Side-chain variants of a minibinder against a Streptomyces N-acetyltransferase

The starting design is a helical minibinder of 85 residues, and it has no well-defined placement on its target, an N-acetyltransferase from Streptomyces.

Target sequence: MKFRRRPPPCPQAVTYRCAPATVAAGCQVITLLDGDGRNIGHLAFRMCHPCATAHVDTIAIAGPWQRMGLGREALHRATDPWPGYAWTTSRQSADGRKFFAVMAEETGMDFVPGAAGCPHITAPPRGFGPGGALL

Starting design: MLKEIAEELIKDVAEYVATRSPLAVKLLEGVKKSYDKVMNSPDNIQIVLNMIKNQIKKVKNKDPEVAKRVEEMLEEYKKKAEEAQ

Backbone model:
């Protein structure tokens, strides 16, 4: 019989896997993986290069991994390649408002919640998969 | 041609804001860093125009006359780019 002990969260062991968009202004995902390759979070976002705008659709970090700067690092990986772009986000929770306020000060970006800053970043169709809608 | 116009736009905006708005100088640094990635794109001037337009909106409350002048420069360079095509 094999005992498996989960190691304590180690932010230095986290890898960030980037899946680029397959279409213009399409969804890009940064997936966060622990040292065992387990998915511990993600940042989903879209970018419109002709308009120089971007939109954060979701950011989620697993509870044991929160408050370790992982969301900050993921957002920097999304924003740093294009520092002149204007960013918006989906609706922000109370924790999201605190997070994006800090990130706005740090990056000089506004991260305005609500509609995307250009029409090429369209709202997803209603009726996403079961039980998961974050509206 | 359009690449040179985009570079000239960035230079002219940078020179204008350098003594007039520390906030605009900071925001233009982001445009300059992004330019290296767009300079060979066929849409480069439009992307630069939109980056500056998006960033200058942040200046309107603090330095409204600077924002107004930069918006006028954006329109001048848009026309210049249209003539060059």
């Amino acid at each position: 019989m094999k005992f498996r002990r989960r190691p304590p969260p180690c932010p230095q062991a986290v890898t960030y896997r980037c899946a680029p968009a397959t279409v213009a202004a399409g969804c890009q995902v940064i997936t966060l993986l622990d040292g065992d390759g387990r998915n511990i979070g993600h940042l989903a976002f879209r970018m419109c290069h002709p308009c120089a705008t971007a939109h954060v659709d979701t950011i989620a970090i697993a509870g044991p991994w929160q408050r370790m700067g992982l969301g900050r690092e993921a957002l920097h990986r999304a924003t740093d390649p294009w520092p002149g772009y204007a960013w918006t986000t989906s609706r922000q929770s109370a924790d999201g408002r605190k997070f994006f306020a800090v990130m706005a000060e740090e990056t000089g970006m506004d991260f305005v919640p609500g509609a995307a800053g250009c029409p090429h970043i369209t709202a997803p169709p209603r009726g996403f998969g079961p039980g998961g809608a974050l509206l | 041609m359009l690449k040179e116009i985009a570079e000239e736009l960035i230079k002219d905006v940078a020179e204008y804001v350098a003594t007039r708005s520390p906030l605009a100088v900071k925001l233009l640094e982001g445009v300059k860093k992004s330019y290296d990635k767009v300079m060979n794109s066929p849409d480069n001037i439009q992307i630069v125009l939109n980056m500056i337009k998006n960033q200058i909106k942040k200046v309107k409350n603090k330095d409204p006359e600077v924002a107004k002048r930069v918006e006028e420069m954006l329109e001048e360079y848009k026309k210049k780019a249209e003539e060059a095509q």

All structures here are predicted, and each effect comes from comparing computed interfaces, with nothing measured. Every variant makes one mutation in the binder and is compared with the current lead, the best design up to that point.

N50E, in helix 3 of the starting design, is predicted to bind worse. It exchanges a neutral amide for a longer, negatively charged side chain. Neither version can be placed reliably on the target, so no contacts explain the difference, and the starting design remains the current lead.

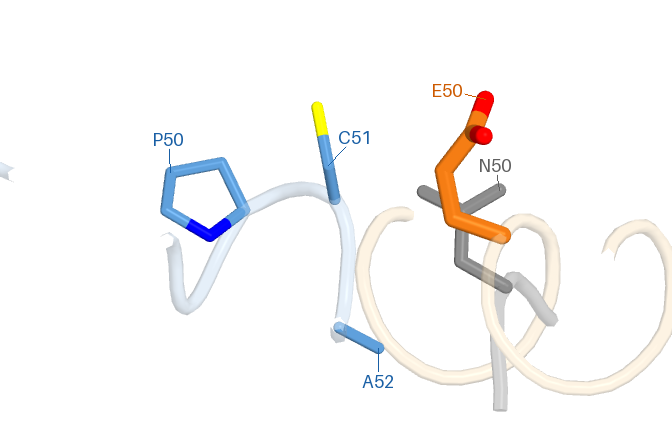
N50E near target Pro50, Cys51 and Ala52, with the old side chain in gray, the new one in orange and target residues in blue. The close-ups each come from a single predicted structure, whose polar contacts are dashed; the text follows the consensus of the predictions, so the two can differ.

L28M, in helix 2, is predicted to bind far better. The binder now takes up a defined position, although its Met28 makes no consistent contact with the target. The effect is presumably indirect: flexible, unbranched methionine may let the binder's helices fit together differently. This variant becomes the current lead.

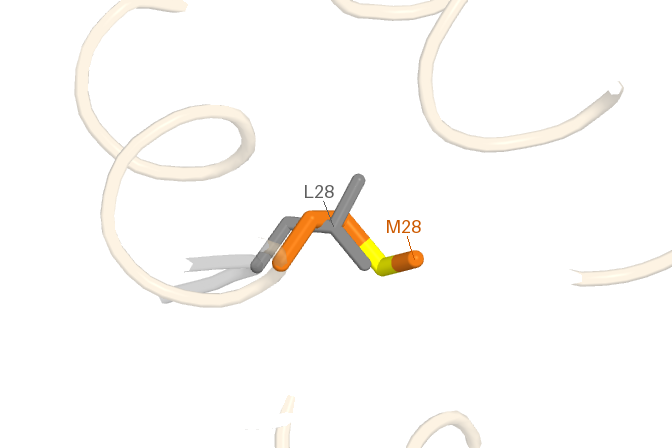
L28M, with no target residue near enough to be shown.

I47L, in helix 3, is computed to be strongly unfavorable. In the current lead, Ile47 rests against target His49 and Pro50, whereas the leucine variant has no reliable placement. The two side chains have the same size and similar hydrophobicity, which suggests that isoleucine's branch close to the backbone matters for the fit. Ile47 stays.

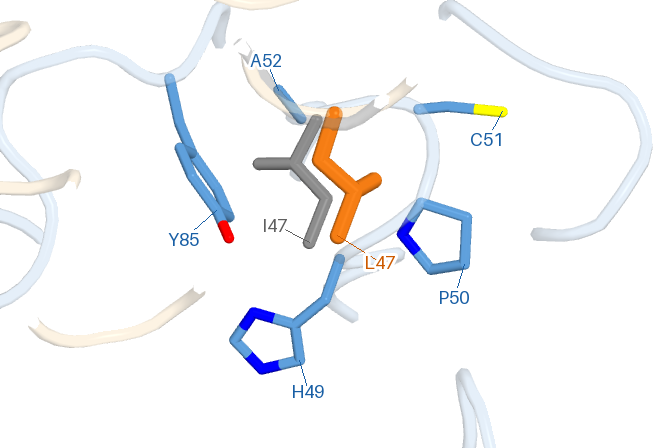
I47L laid onto the earlier design's pose, near target His49, Pro50 and Tyr85.

With K58A, further along helix 3, the design is predicted to bind worse. Binder Lys58 donates a hydrogen bond to the backbone of target Gly108, while alanine keeps no regular contact. A methyl group has neither the reach nor the donor for that bond, which probably accounts for the loss. The current lead keeps lysine.

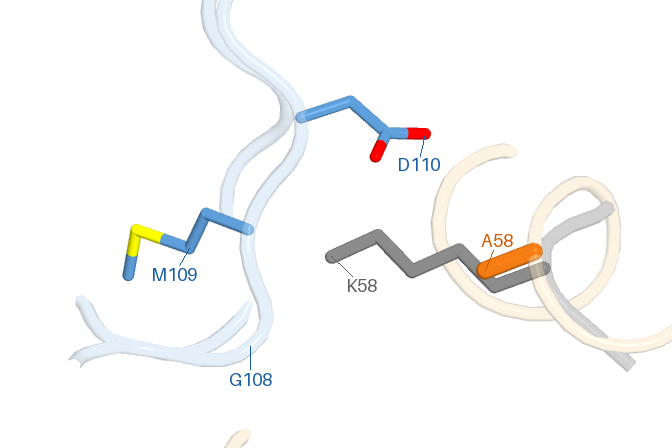
K58A beside target Gly108, Met109 and Asp110.

N54R, also in helix 3, is predicted to bind much worse. Binder Asn54 hydrogen-bonds to the backbone of target Cys51 and Ala52 and lies against target Ala86. With arginine, the binder's position becomes uncertain. A short amide suits exposed backbone at close range, and arginine is likely too long to take its place. The mutation is dropped.

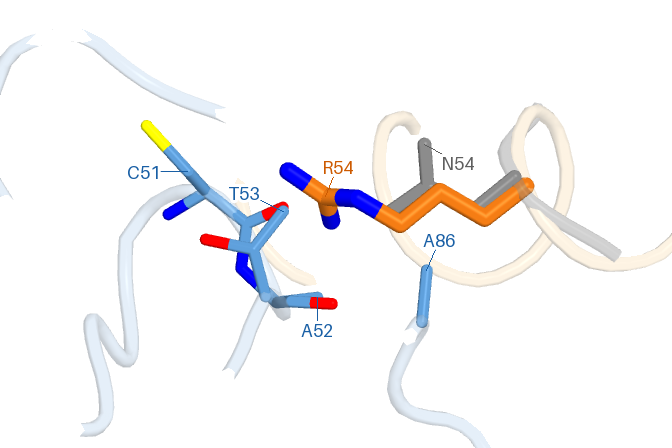
N54R overlaid on the earlier design's pose, with target Cys51, Ala52, Thr53 and Ala86.

In helix 2, S34M is computed to be highly unfavorable. Binder Ser34 forms a hydrogen bond with the backbone of Gly84, in a target loop, and the methionine variant finds no clear binding position. Methionine removes the hydroxyl and adds bulk where there seems to be little room, so serine is retained.

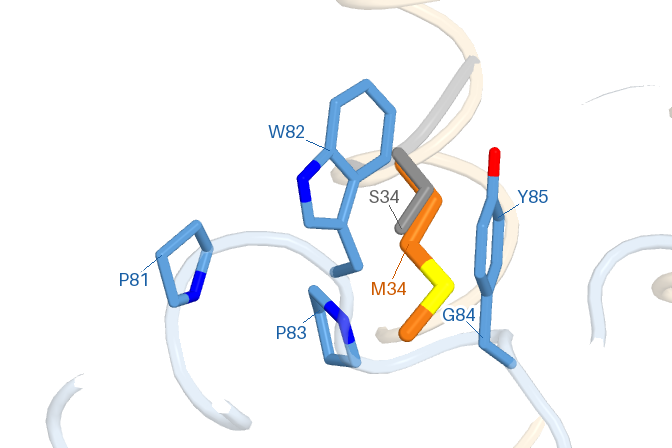
S34M placed on the earlier design's pose, beside the target loop from Pro81 to Tyr85.

S34R, at the same position, is predicted to bind far worse. Serine's bond to target Gly84 again gives way to an ill-defined complex. Arginine can donate hydrogen bonds, so polarity alone appears insufficient, and the side chain probably has to be small as well. The current lead is unchanged.

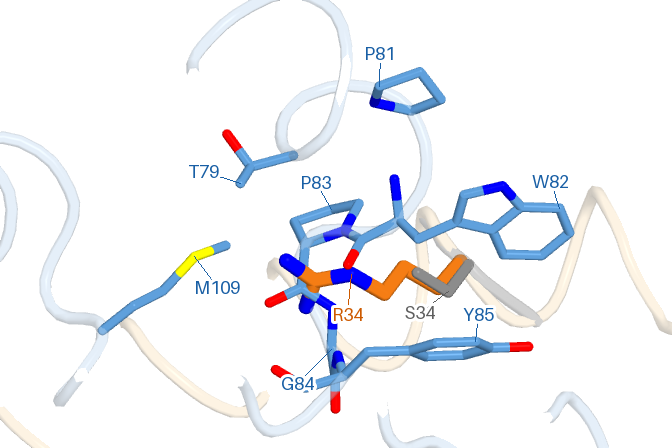
S34R laid onto the earlier design's pose, with target residues including Trp82, Gly84 and Tyr85.

The helix 3 mutation I47Y is computed to be unfavorable. Where isoleucine touches target His49 and Pro50, tyrosine lies against target Ala52, Trp82, Gly84 and Tyr85. Binder Lys58 also loses its hydrogen bond to target Gly108. The ring finds a surface to cover but may shift the binder in doing so, and it is not carried forward.

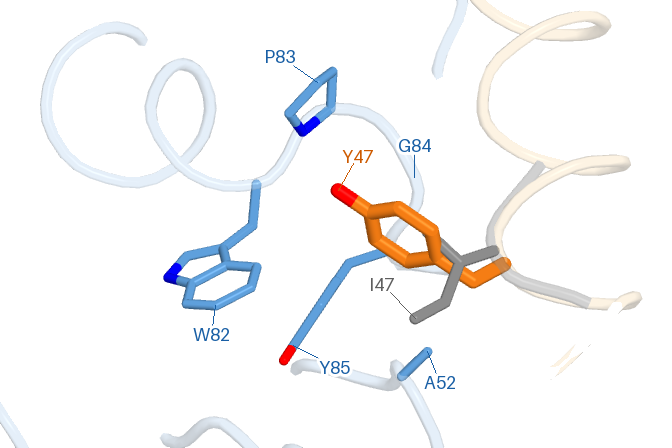
I47Y with the old binder laid onto the new pose, near target Ala52, Trp82, Gly84 and Tyr85.

Q46R, near the start of helix 3, is predicted to bind much better. Glutamine only grazes target Pro50, while arginine packs against it, plausibly because its long side chain covers more of the proline ring. Elsewhere, binder Lys33 gains a hydrogen bond to the backbone of target Asp80, binder Ser34 meets target Tyr85, and binder Lys37 meets target Pro81. Binder Ile47 gives up its contact with Pro50. The binder appears to settle more closely along the target loop, and this variant, carrying L28M and Q46R, becomes the current lead.

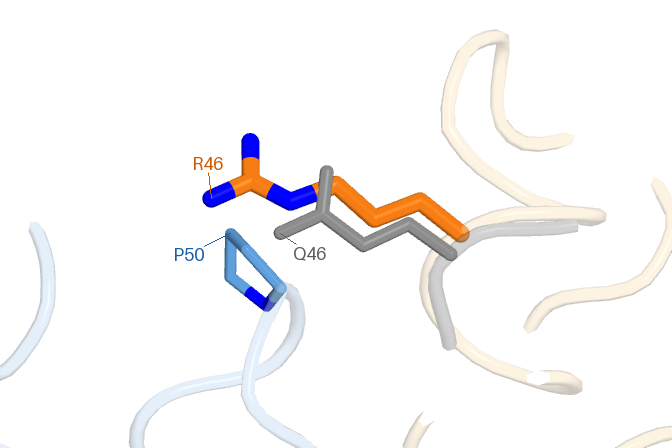
Q46R next to target Pro50.

R46P, made in that new lead, is computed to be very unfavorable. Arginine's packing against target Pro50 is removed, and the binder no longer has a dependable placement. Proline also lacks the backbone NH used in helical hydrogen bonding, so it may disturb this part of helix 3. Arg46 is kept.

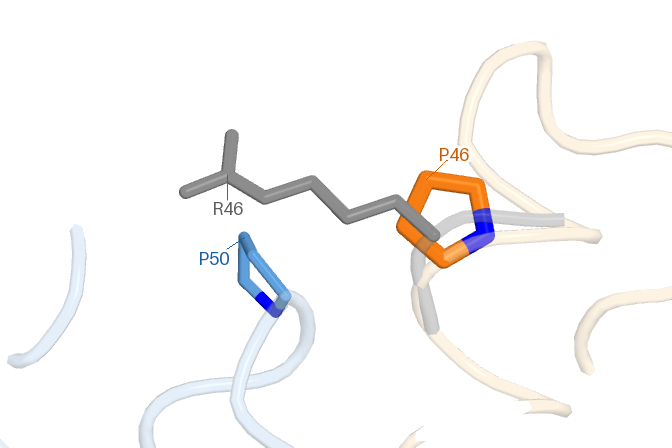
R46P with target Pro50.

The Q55H variant, altered in helix 3, is predicted to bind far worse. Binder Gln55 lies against target Gly84 and hydrogen-bonds to the backbone of Gly84 and Tyr85. Histidine keeps only the bond to Gly84 and packs against target Ala86 instead. Binder Ile47 regains target Pro50, but binder Ser34 and Ile47 leave target Tyr85, and binder Lys33 loses its bond to target Asp80. The rigid ring probably cannot reproduce the amide's geometry, and glutamine stays.

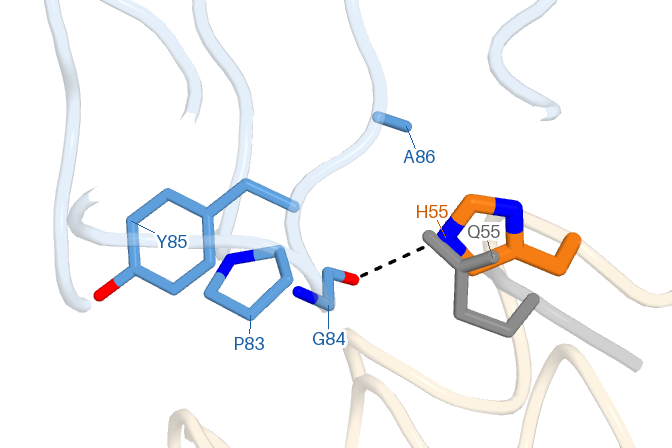
Q55H beside target Pro83, Gly84, Tyr85 and Ala86.

K58A, now made with Arg46 present, is computed to be strongly unfavorable. In this lead, Lys58 rests against target Asp110, which alanine hardly reaches. Binder Lys33, Ser34 and Lys37 also lose their respective contacts with target Asp80, Pro81 and Tyr85 that arrived with Q46R. Lysine may therefore steady the orientation of the whole binder, and it is again retained.

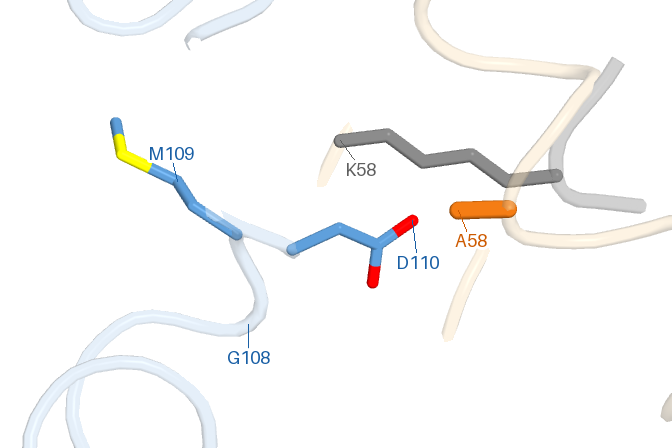
K58A in the Arg46 design, near target Gly108, Met109 and Asp110.

N50I, in helix 3, is predicted to bind much worse. In the current lead, Asn50 hydrogen-bonds to the backbone of target Pro50 and touches target Cys51. The isoleucine variant cannot be positioned with confidence. Its hydrocarbon side chain offers no partner to a polar backbone group, a likely cause of the loss, so Asn50 remains.

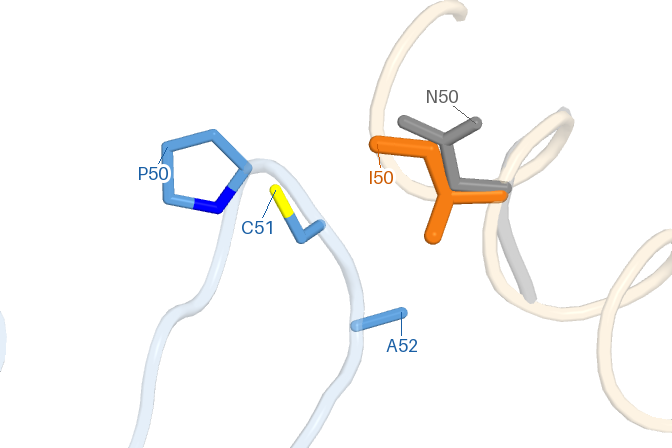
N50I overlaid on the earlier design's pose, with target Pro50, Cys51 and Ala52.

For Q55R, the computed effect is large and unfavorable. Glutamine's bonds to the backbone of target Gly84 and Tyr85 give way to a complex with no settled arrangement. Taken with the histidine variant, this suggests that the site needs glutamine's particular length and its pairing of donor and acceptor. The current lead stands.

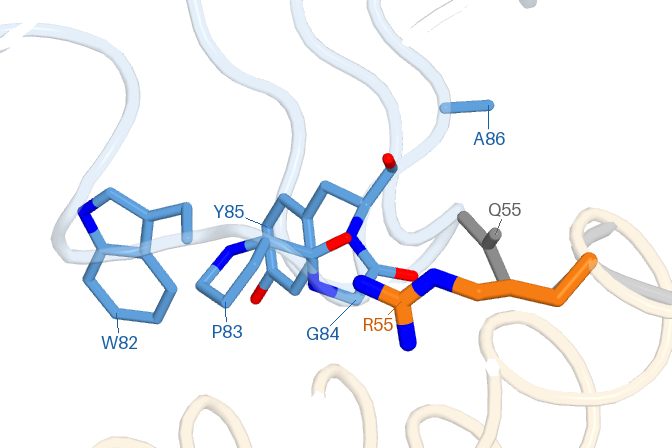
Q55R placed on the earlier design's pose, alongside target Trp82 through Ala86.

K58G is predicted to bind far worse. Like alanine, glycine only brushes target Asp110, where lysine packs. Binder Ile47 regains target Pro50, but binder Lys33 loses its bond to target Asp80, and binder Ser34 and Lys37 part from target Tyr85 and Pro81. Glycine may loosen helix 3, though the resemblance to alanine points to the missing lysine side chain as the main cause. The mutation is not kept.

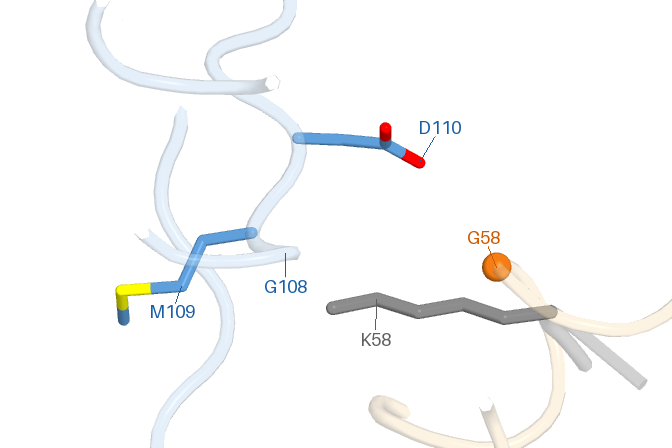
K58G near target Gly108, Met109 and Asp110.

S34Y, in helix 2, is computed to be highly unfavorable. Binder Ser34 now touches target Tyr85 as well as bonding to the backbone of target Gly84, while the tyrosine variant has no trustworthy placement. Methionine, arginine and tyrosine differ in chemistry but are all much larger than serine, making crowding the simplest reading. Serine stays.

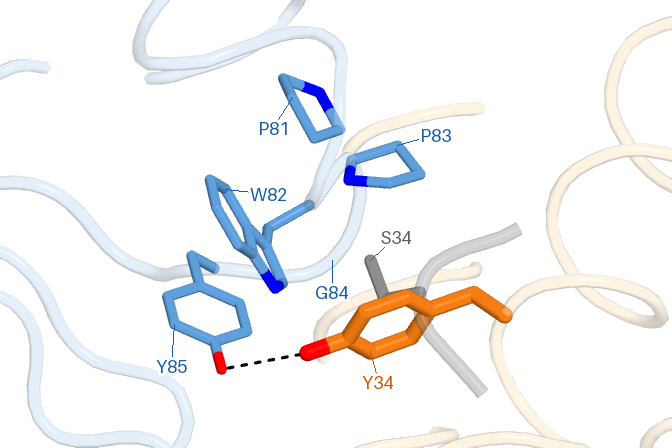
S34Y beside the target loop from Pro81 to Tyr85.

With G30Q, a turn earlier in helix 2, the design is predicted to bind much worse. Binder Gly30 and target Gly84 share a hydrogen bond directly between their backbones. Glutamine replaces it with packing against target Pro83. Binder Ile47 regains target Pro50, but binder Ser34 and Ile47 lose target Tyr85, and binder Lys33 loses its bond to target Asp80. A side chain here probably holds the backbones apart, so glycine is retained.

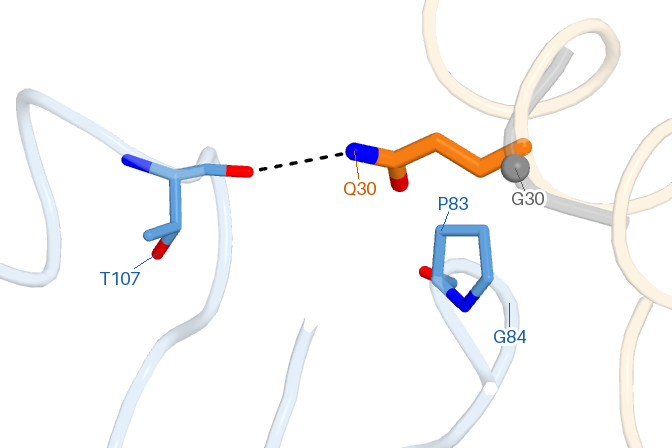
G30Q with target Pro83, Gly84 and Thr107.

G30P is computed to be strongly unfavorable. Proline also trades the backbone bond to target Gly84 for contact with target Pro83. Binder Ile47 returns to target Pro50, while binder Lys33 loses its bond to target Asp80, and binder Ser34 and Gln55 stop packing against target Tyr85 and Gly84, respectively. The ring likely blocks the close approach that glycine allows and may also bend the helix. The current lead keeps Gly30.

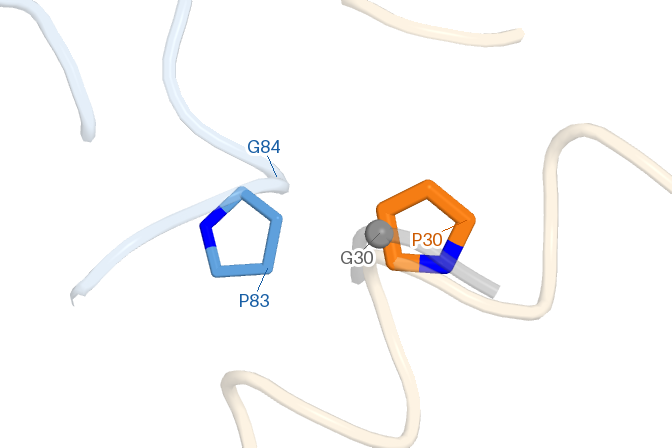
G30P next to target Pro83 and Gly84.

K37H, in the binder loop after helix 2, is predicted to bind better. Histidine packs against target Pro81 and Trp82, as lysine does, and its flat ring may suit these cyclic side chains better than a flexible, charged chain. Binder Ser34 also gains contact with target Trp82, and binder Lys58 forms a salt bridge with target Asp110, so part of the benefit may arise away from the mutation. K37H is carried forward.

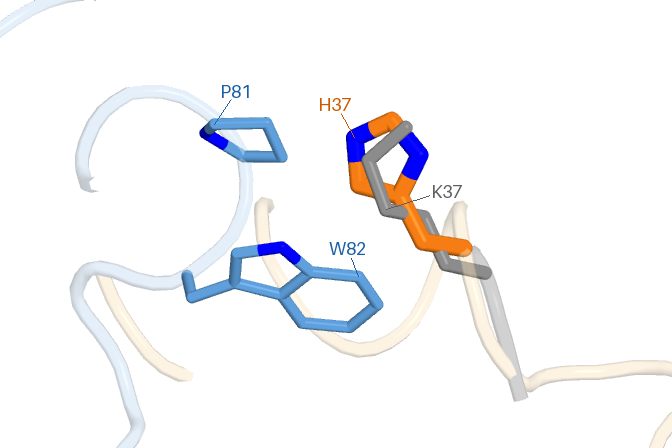
K37H beside target Pro81 and Trp82.

The best design overall combines L28M, Q46R and K37H. It has a confidently modelled interface and is predicted to bind far better than the starting design.

Final design: MLKEIAEELIKDVAEYVATRSPLAVKLMEGVKKSYDHVMNSPDNIRIVLNMIKNQIKKVKNKDPEVAKRVEEMLEEYKKKAEEAQ

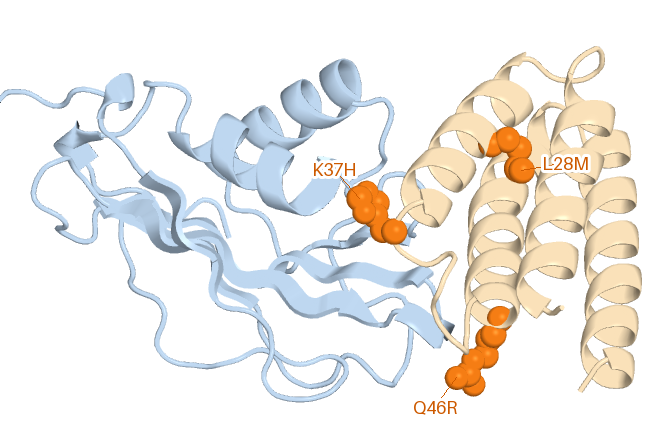
The final complex, with the target in pale blue, the binder in pale orange and the side chains changed by L28M, Q46R and K37H as orange spheres.

The predictions favor a binder that meets this target's exposed backbone with closely fitted polar groups. Along the target stretch from Asp80 to Tyr85, that means glycine at binder position 30 for a close backbone approach, a small serine at 34, glutamine at 55 and a lysine at 33 to reach the Asp80 backbone. Along target Pro50 to Ala52, it means the short amides of binder Asn50 and Asn54.

Around these hydrogen bonds, the predictions favor binder Arg46 against target Pro50, branched Ile47 against target His49 and Tyr85, His37 against target Pro81 and Trp82, and a long, positive Lys58 at target Asp110. Binder Val38 and Met51 add nonpolar packing, though neither is varied here, and binder Met28 seems to help indirectly. The changes predicted to weaken binding, and so to avoid, are added bulk at binder positions 30 and 34, proline at 30 or 46, a reshaped side chain at 47, a shortened one at 58, and the tested charged, hydrophobic or aromatic substitutes for the amides at 50, 54 and 55.